Design review of a minibinder against a rosid pectinesterase inhibitor domain

The binder covered a largely helical surface on a pectinesterase inhibitor domain-containing protein from rosids. That surface joined the first few residues of the target chain to its C-terminal stretch, where aliphatic side chains lay among charged and polar ones.

Target sequence, possibly one domain of a longer protein: MATTVLKNATDNLNYIEGLIKQTPDPQQERALADCAELYIPVVKYVLPQAIEALSRGHYGFAKYNIADVGKQADNCEKGFSGSSAKSPLTDRNKLVRNLSDIVVAIINVLVKG

Starting binder, 63 residues: PESEAKAVLAEAMAFLLRARGYSPEDVSEEEFDEEFAELDFDDPASFEDFLERMLDKVERDAQ

Modelled complex:
Amino acid sequence: MATTVLKNATDNLNYIEGLIKQTPDPQQERALADCAELYIPVVKYVLPQAIEALSRGHYGFAKYNIADVGKQADNCEKGFSGSSAKSPLTDRNKLVRNLSDIVVAIINVLVKG
Amino acid sequence: PESEAKAVLAEAMAFLLRARGYSPEDVSEEEFDEEFAELDFDDPASFEDFLERMLDKVERDAQ
Repeated sequence: MATTVLKNATDNLNYIEGLIKQTPDPQQERALADCAELYIPVVKYVLPQAIEALSRGHYGFAKYNIADVGKQADNCEKGFSGSSAKSPLTDRNKLVRNLSDIVVAIINVLVKG
Repeated sequence: PESEAKAVLAEAMAFLLRARGYSPEDVSEEEFDEEFAELDFDDPASFEDFLERMLDKVERDAQ
């Protein structure tokens, strides 16, 4: 479940890095680079920490980190709002946000019952 | 994208059912699909409500 979020965040980072190499518009390239800067710590630190926290039963810390992932996907998408072209990442960012929200929901239900 | 979210929700449901002593097979596929179609992906609370409603359905059938 949280590993699915990590897989999708990793796929998005790889996709972003590929688009940066192919994007001639400086504004689009800057928005993509900003997204890479948001996704790098998510992939390298935030999600691995959340996955470890879940394995140890540290659900509050896990939720905090997973919610942060969703926030960074939203922040990536917002970075295109000043661009003349629409975001190439909308569906991918939405999926990461939705998956992070689902994992938070799972944790909430788990701790209630 | 929705197909991946659906798969994650199905896996989540199976996990939560096992944690409560039920089988994933106790969930009606038809009821799962009906409730999934009603989800608001823009409202994070809808995922939690979905999981709780599906668990409640299984638990009521076990009474």

In the starting model, the binder's first and third helices and a loop preceding the third faced the target. Its nonpolar side chains met target L95, L99, I102, A105, I106, V109 and L110, while its acidic ones reached target N8, K94, N108 and K112. All structures and binding outcomes here were computed, and none was measured. Each variant was built from, and compared with, the best design so far, called the incumbent. Mutations always refer to the binder.

Variant 1. P1S replaced the binder's N-terminal proline, which only grazed target L95. Computed binding was essentially unchanged, and the starting design remained the incumbent. Serine made the same marginal contact, suggesting that the proline ring contributed little at this chain end.

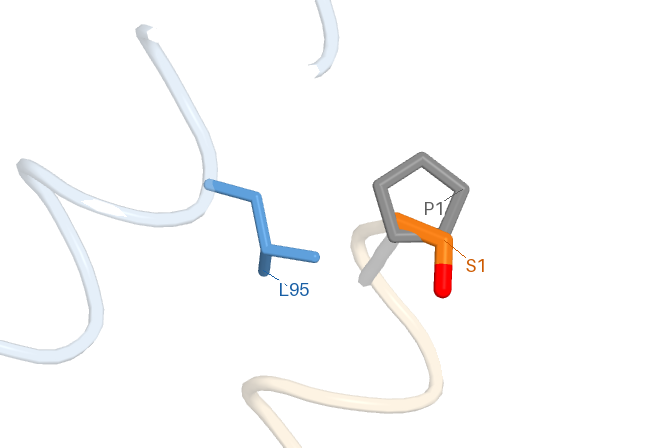
P1S beside target L95, with the old side chain in gray, the new one in orange and the target in blue. Throughout, dashed lines are the polar contacts of just the one model drawn; only those that persist from model to model count as bonds in the text.

Variant 2. A5Y put a large aromatic residue in the first helix, where alanine had lightly brushed target L99 and I102. The predicted effect was neutral, and the mutation was not kept. Tyrosine lay against target L95, N98 and L99 and formed a hydrogen bond with N98, while binder E48 lost contact with target A105. There was evidently room for the ring, but its added contacts brought no net gain.

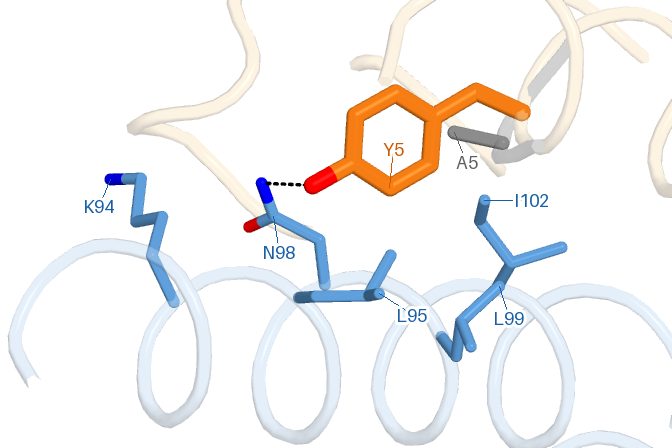
A5Y with target K94, L95, N98, L99 and I102.

Variant 3. P44A changed a proline at the start of the third helix that rested against target D101. Predicted binding held level, so the incumbent stood. Alanine kept the contact with D101, and a small side chain appeared sufficient there.

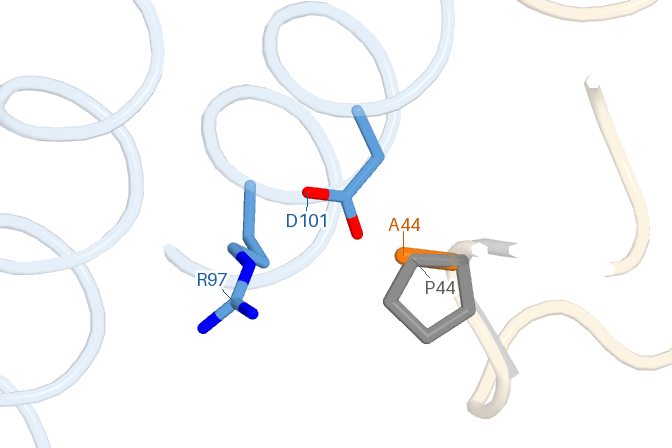
P44A with target R97 and D101.

Variant 4. L51I altered a third-helix leucine seated against target A105, I106 and V109. It made no appreciable difference to computed binding and was set aside. Isoleucine reached the same residues, so this nonpolar patch seemed to accept either branching pattern in a hydrophobic side chain of this size.

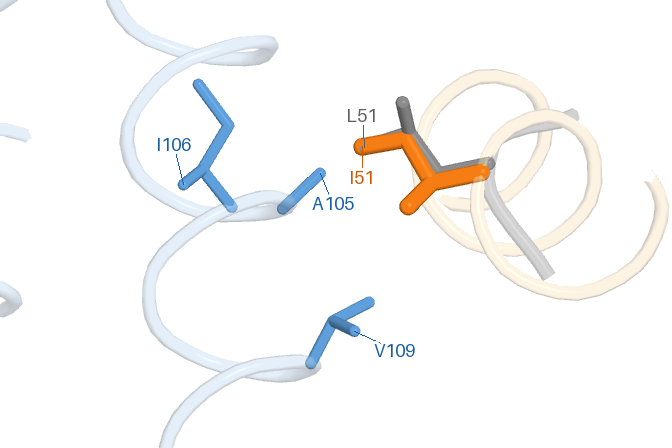
L51I with target A105, I106 and V109.

Variant 5. A5G and A12L were made together in the first helix, where A5 skimmed target L99 and I102 and A12 sat against target I106. Computed binding went down, and neither was kept. G5 had no lasting contact with the target, whereas L12 touched target M1, I102 and I106. Binder R20 gained contact with target G113 and a hydrogen bond to the target V109 backbone. However, the hydrogen bond from binder E4 to target N8 disappeared, as did the contacts of binder E11 with target M1 and binder F15 with target L110. Leucine may have displaced the helix, or glycine may have loosened it; the paired change could not separate the two.

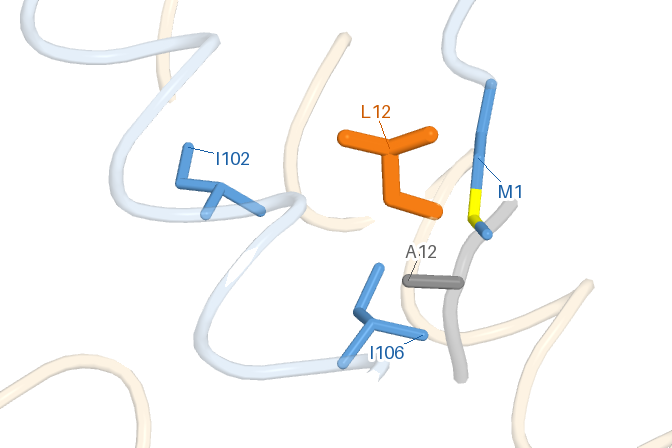
A12L with target M1, I102 and I106.

Variant 6. V8S and L51E made two nonpolar positions polar. In the first helix, V8 had touched target T4 and L99; in the third, L51 had touched target A105, I106 and V109. The pair was predicted to weaken binding severely and was discarded. The binder could not be placed reliably, so no new contacts could be read. Burying a hydroxyl or a carboxylate against aliphatic side chains costs favorable interactions with water, a plausible cause, although each mutation's share was unknown.

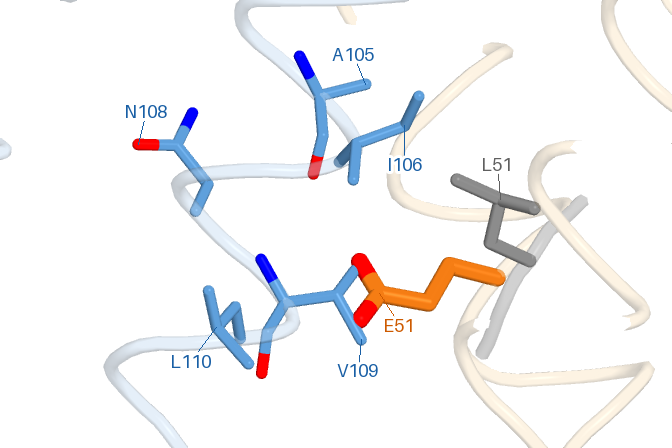
L51E with target A105, I106, N108, V109 and L110, the variant being superimposed on the incumbent's pose.

Variant 7. K6Y replaced a first-helix lysine that made no persistent contact with the target. Computed binding went up, and this variant became the incumbent. Tyrosine also stayed clear of the target, so the contacts did not explain the gain. An effect on the binder's own packing or charge was possible but unproven.

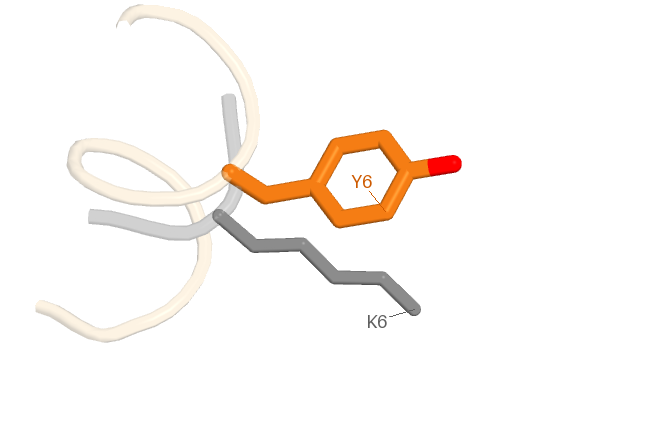
K6Y, with no target residue near enough to be drawn.

Variant 8. F47E exchanged a third-helix phenylalanine, which lay across target D101 and I102, for an acid. The predicted effect was strongly negative, and F47 was retained. Glutamate still touched I102 but no longer D101. Binder F41 lost target N98, while binder V8 gained target I102. The mutation probably both removed nonpolar cover from I102 and brought a negative charge close to that of D101.

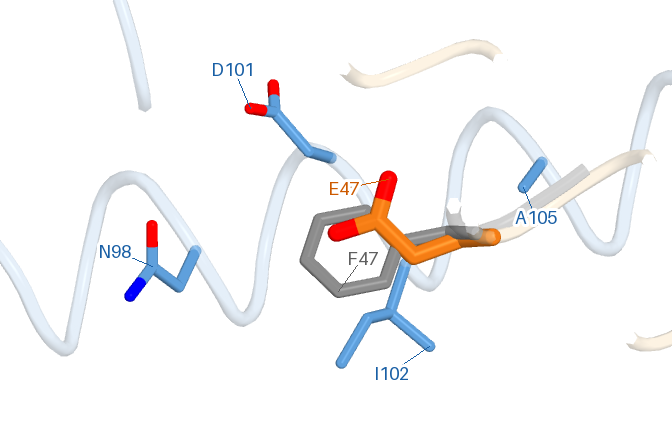
F47E with target N98, D101, I102 and A105.

Variant 9. P1A and A12V changed the terminal proline that skirted target L95 and the alanine facing target I106. Together they were predicted to weaken binding, and the incumbent was unchanged. A1 still grazed L95, while V12 contacted target M1, I102 and I106. Binder E11 and R20 gained hydrogen bonds to the backbone of target M1 and V109, respectively, and binder L16 moved from target L110 to I106. Binder E4 lost its hydrogen bond to target N8, and binder E48 its packing against target N108. Because position 1 had tolerated serine, extra bulk at position 12 was the likelier cause, though it was not isolated.

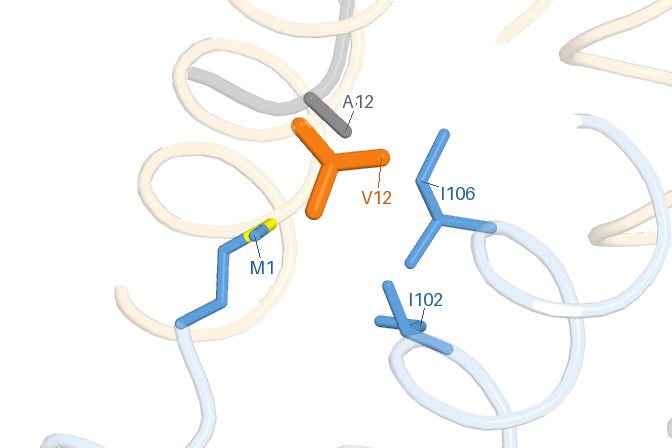
A12V with target M1, I102 and I106.

Variant 10. A12F, made alone, placed an aromatic ring where alanine's methyl group met target I106. Computed binding fell, and the mutation was dropped. Phenylalanine reached target M1, V103 and I106, but binder E11 lost contact with M1. With the leucine and valine variants, this suggested that the helix passed too close to the target here to accommodate a larger side chain comfortably, even a hydrophobic one.

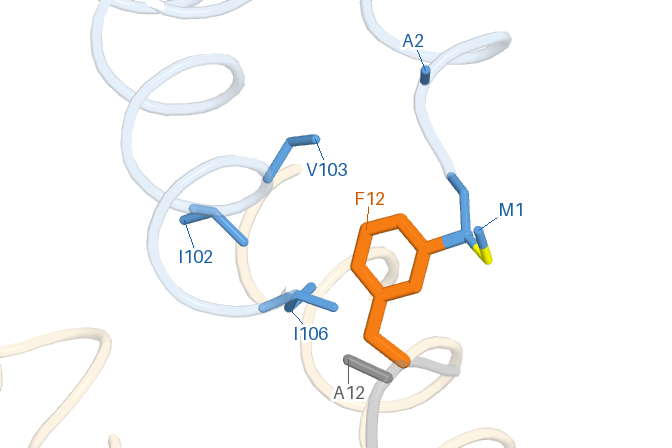
A12F with target M1, A2, I102, V103 and I106.

Variant 11. F41N changed the loop phenylalanine that leaned against target N98. Predicted binding dropped sharply, so F41 stayed. Asparagine kept only a glancing contact with N98 and formed no hydrogen bond to it. Although its partner was polar, the ring probably offered a broad packing surface that a small amide could not replace, and it may also have braced the binder's loop.

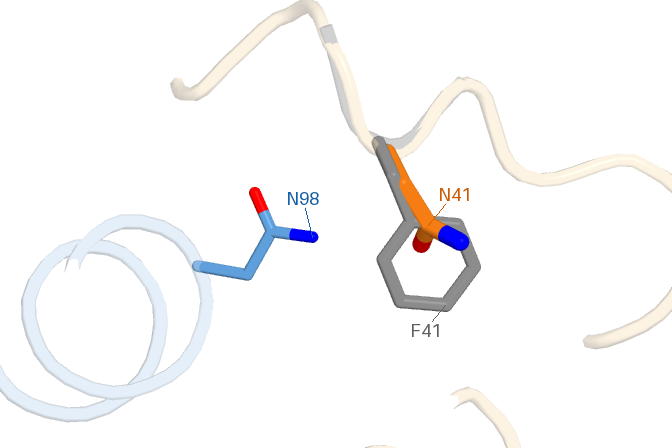
F41N with target N98.

Variant 12. A5P and F15I both fell in the first helix. A5 had been in faint contact with target L99 and I102, and F15 lay against target L110 in the incumbent. The predicted effect was positive, and both mutations joined K6Y in the new incumbent. P5 nestled against target L95, L99 and I102, while I15 touched target M1 instead of L110. Proline is often tolerated near the start of a helix, and its compact, nonpolar ring may have suited this aliphatic patch. Neither mutation was tested alone, so the credit belonged to the pair.

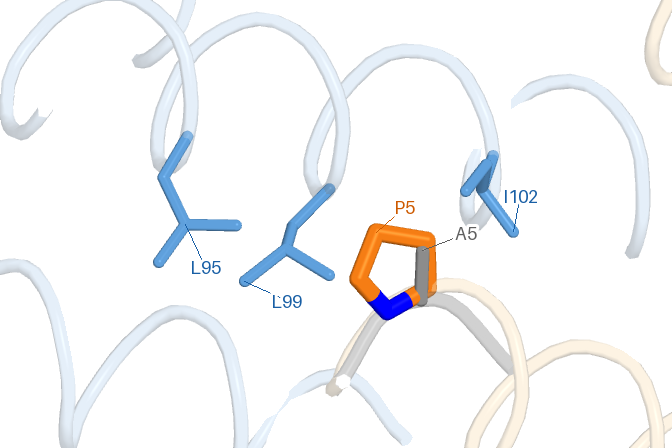
A5P with target L95, L99 and I102.

Variant 13. L16V shortened a first-helix leucine that spanned target V109 and L110. It was predicted to weaken binding and was not carried forward. Valine touched target I106 and L110 but missed V109. Binder V8, I15 and A19 gained contacts with target L99, I106 and L110, respectively, yet binder P5 lost target L95 and L99, and binder E4 no longer hydrogen bonded to target N8. The shorter side chain may have let the helix tilt, sacrificing contacts at its N-terminal end.

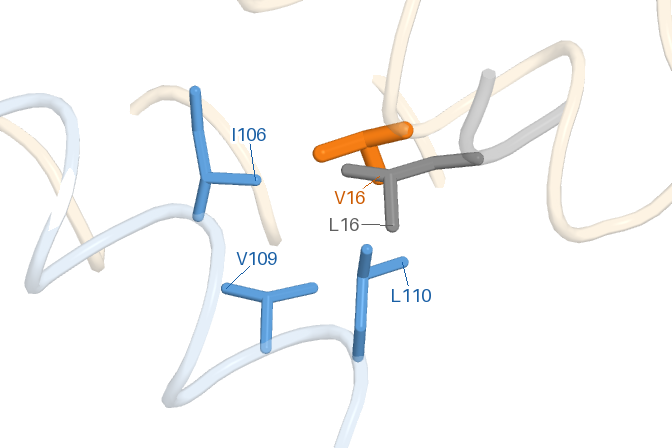
L16V with target I106, V109 and L110.

Variant 14. F47Y added a hydroxyl to the ring that covered target D101 and I102. Computed binding went down steeply, and the incumbent kept its phenylalanine. Tyrosine touched both residues too, but binder F41 lost target N98, as it had with F47E, and target L99 was contacted by binder V8 instead of P5. Both substitutions at position 47 introduced polar oxygen, suggesting a snug site that required a wholly nonpolar side chain and helped position F41.

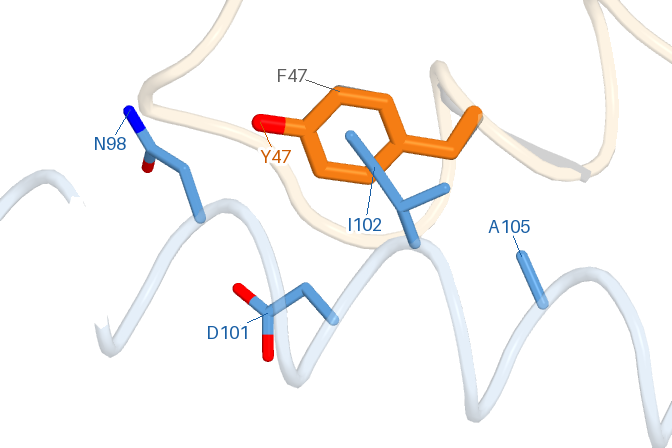
F47Y with target N98, D101, I102 and A105.

Variant 15. A12G removed the methyl group that rested on target I106. The mutation was predicted to strengthen binding and was carried into a new incumbent. Glycine made only slight contact with I106, but binder E4 gained target T4, binder E11 formed a hydrogen bond to the target M1 backbone, and binder E48 reached target V109. Glycine usually destabilizes helices, yet here it may have allowed a closer approach, consistent with the predicted losses in every variant that enlarged this residue.

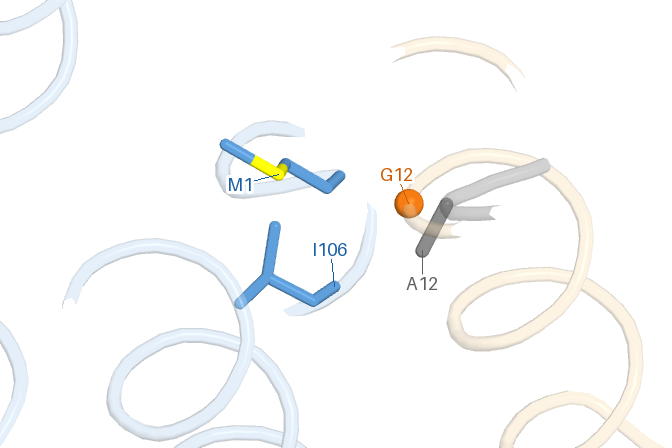
A12G with target M1 and I106.

Variant 16. L9I changed a first-helix leucine in contact with target I102. The predicted effect was negligible, and L9 was left in place. Isoleucine preserved the contact, suggesting that either aliphatic shape could serve.

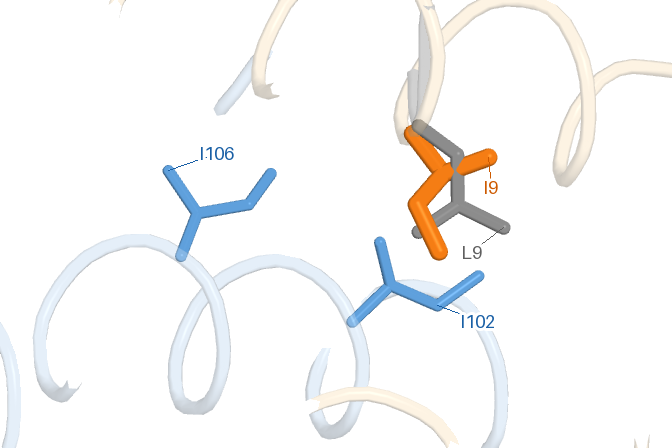
L9I with target I102 and I106.

The best design overall was variant 15, carrying A5P, K6Y, A12G and F15I. Its predicted binding was much stronger than that of the starting design, and its interface was modelled with confidence.

Final binder: PESEPYAVLAEGMAILLRARGYSPEDVSEEEFDEEFAELDFDDPASFEDFLERMLDKVERDAQ

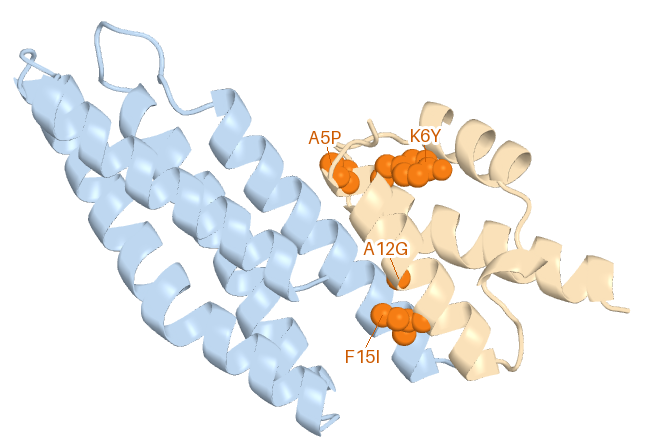
The final complex, with the target in pale blue, the binder in pale orange and side chains that differ from the start as orange spheres.

For this target, the predictions favored a close-fitting nonpolar center. The clearest preferences were for phenylalanine at binder position 41, against target N98, and at 47, over target D101 and I102. Leucine was preferred to valine at binder 16, beside target V109 and L110. Leucine or isoleucine served at binder 9, against target I102, and at 51, against target A105, I106 and V109, while binder V8 covered target M1, T4, L99 and I102. Glycine was favored at binder 12, opposite target I106. Binder P5 and I15 were supported only as a pair, and Y6 helped without an evident contact.

Acidic binder residues bordered this center in the final model. E4 paired with target K7 and N8, E11 with the target M1 backbone, D42 with target K94, E48 with target N108 and K112, and E52 with target K112, though none was tested by mutation. The predictions argued against enlarging binder position 12, shortening 16, putting polar groups at 41 or 47, and making 8 and 51 polar together.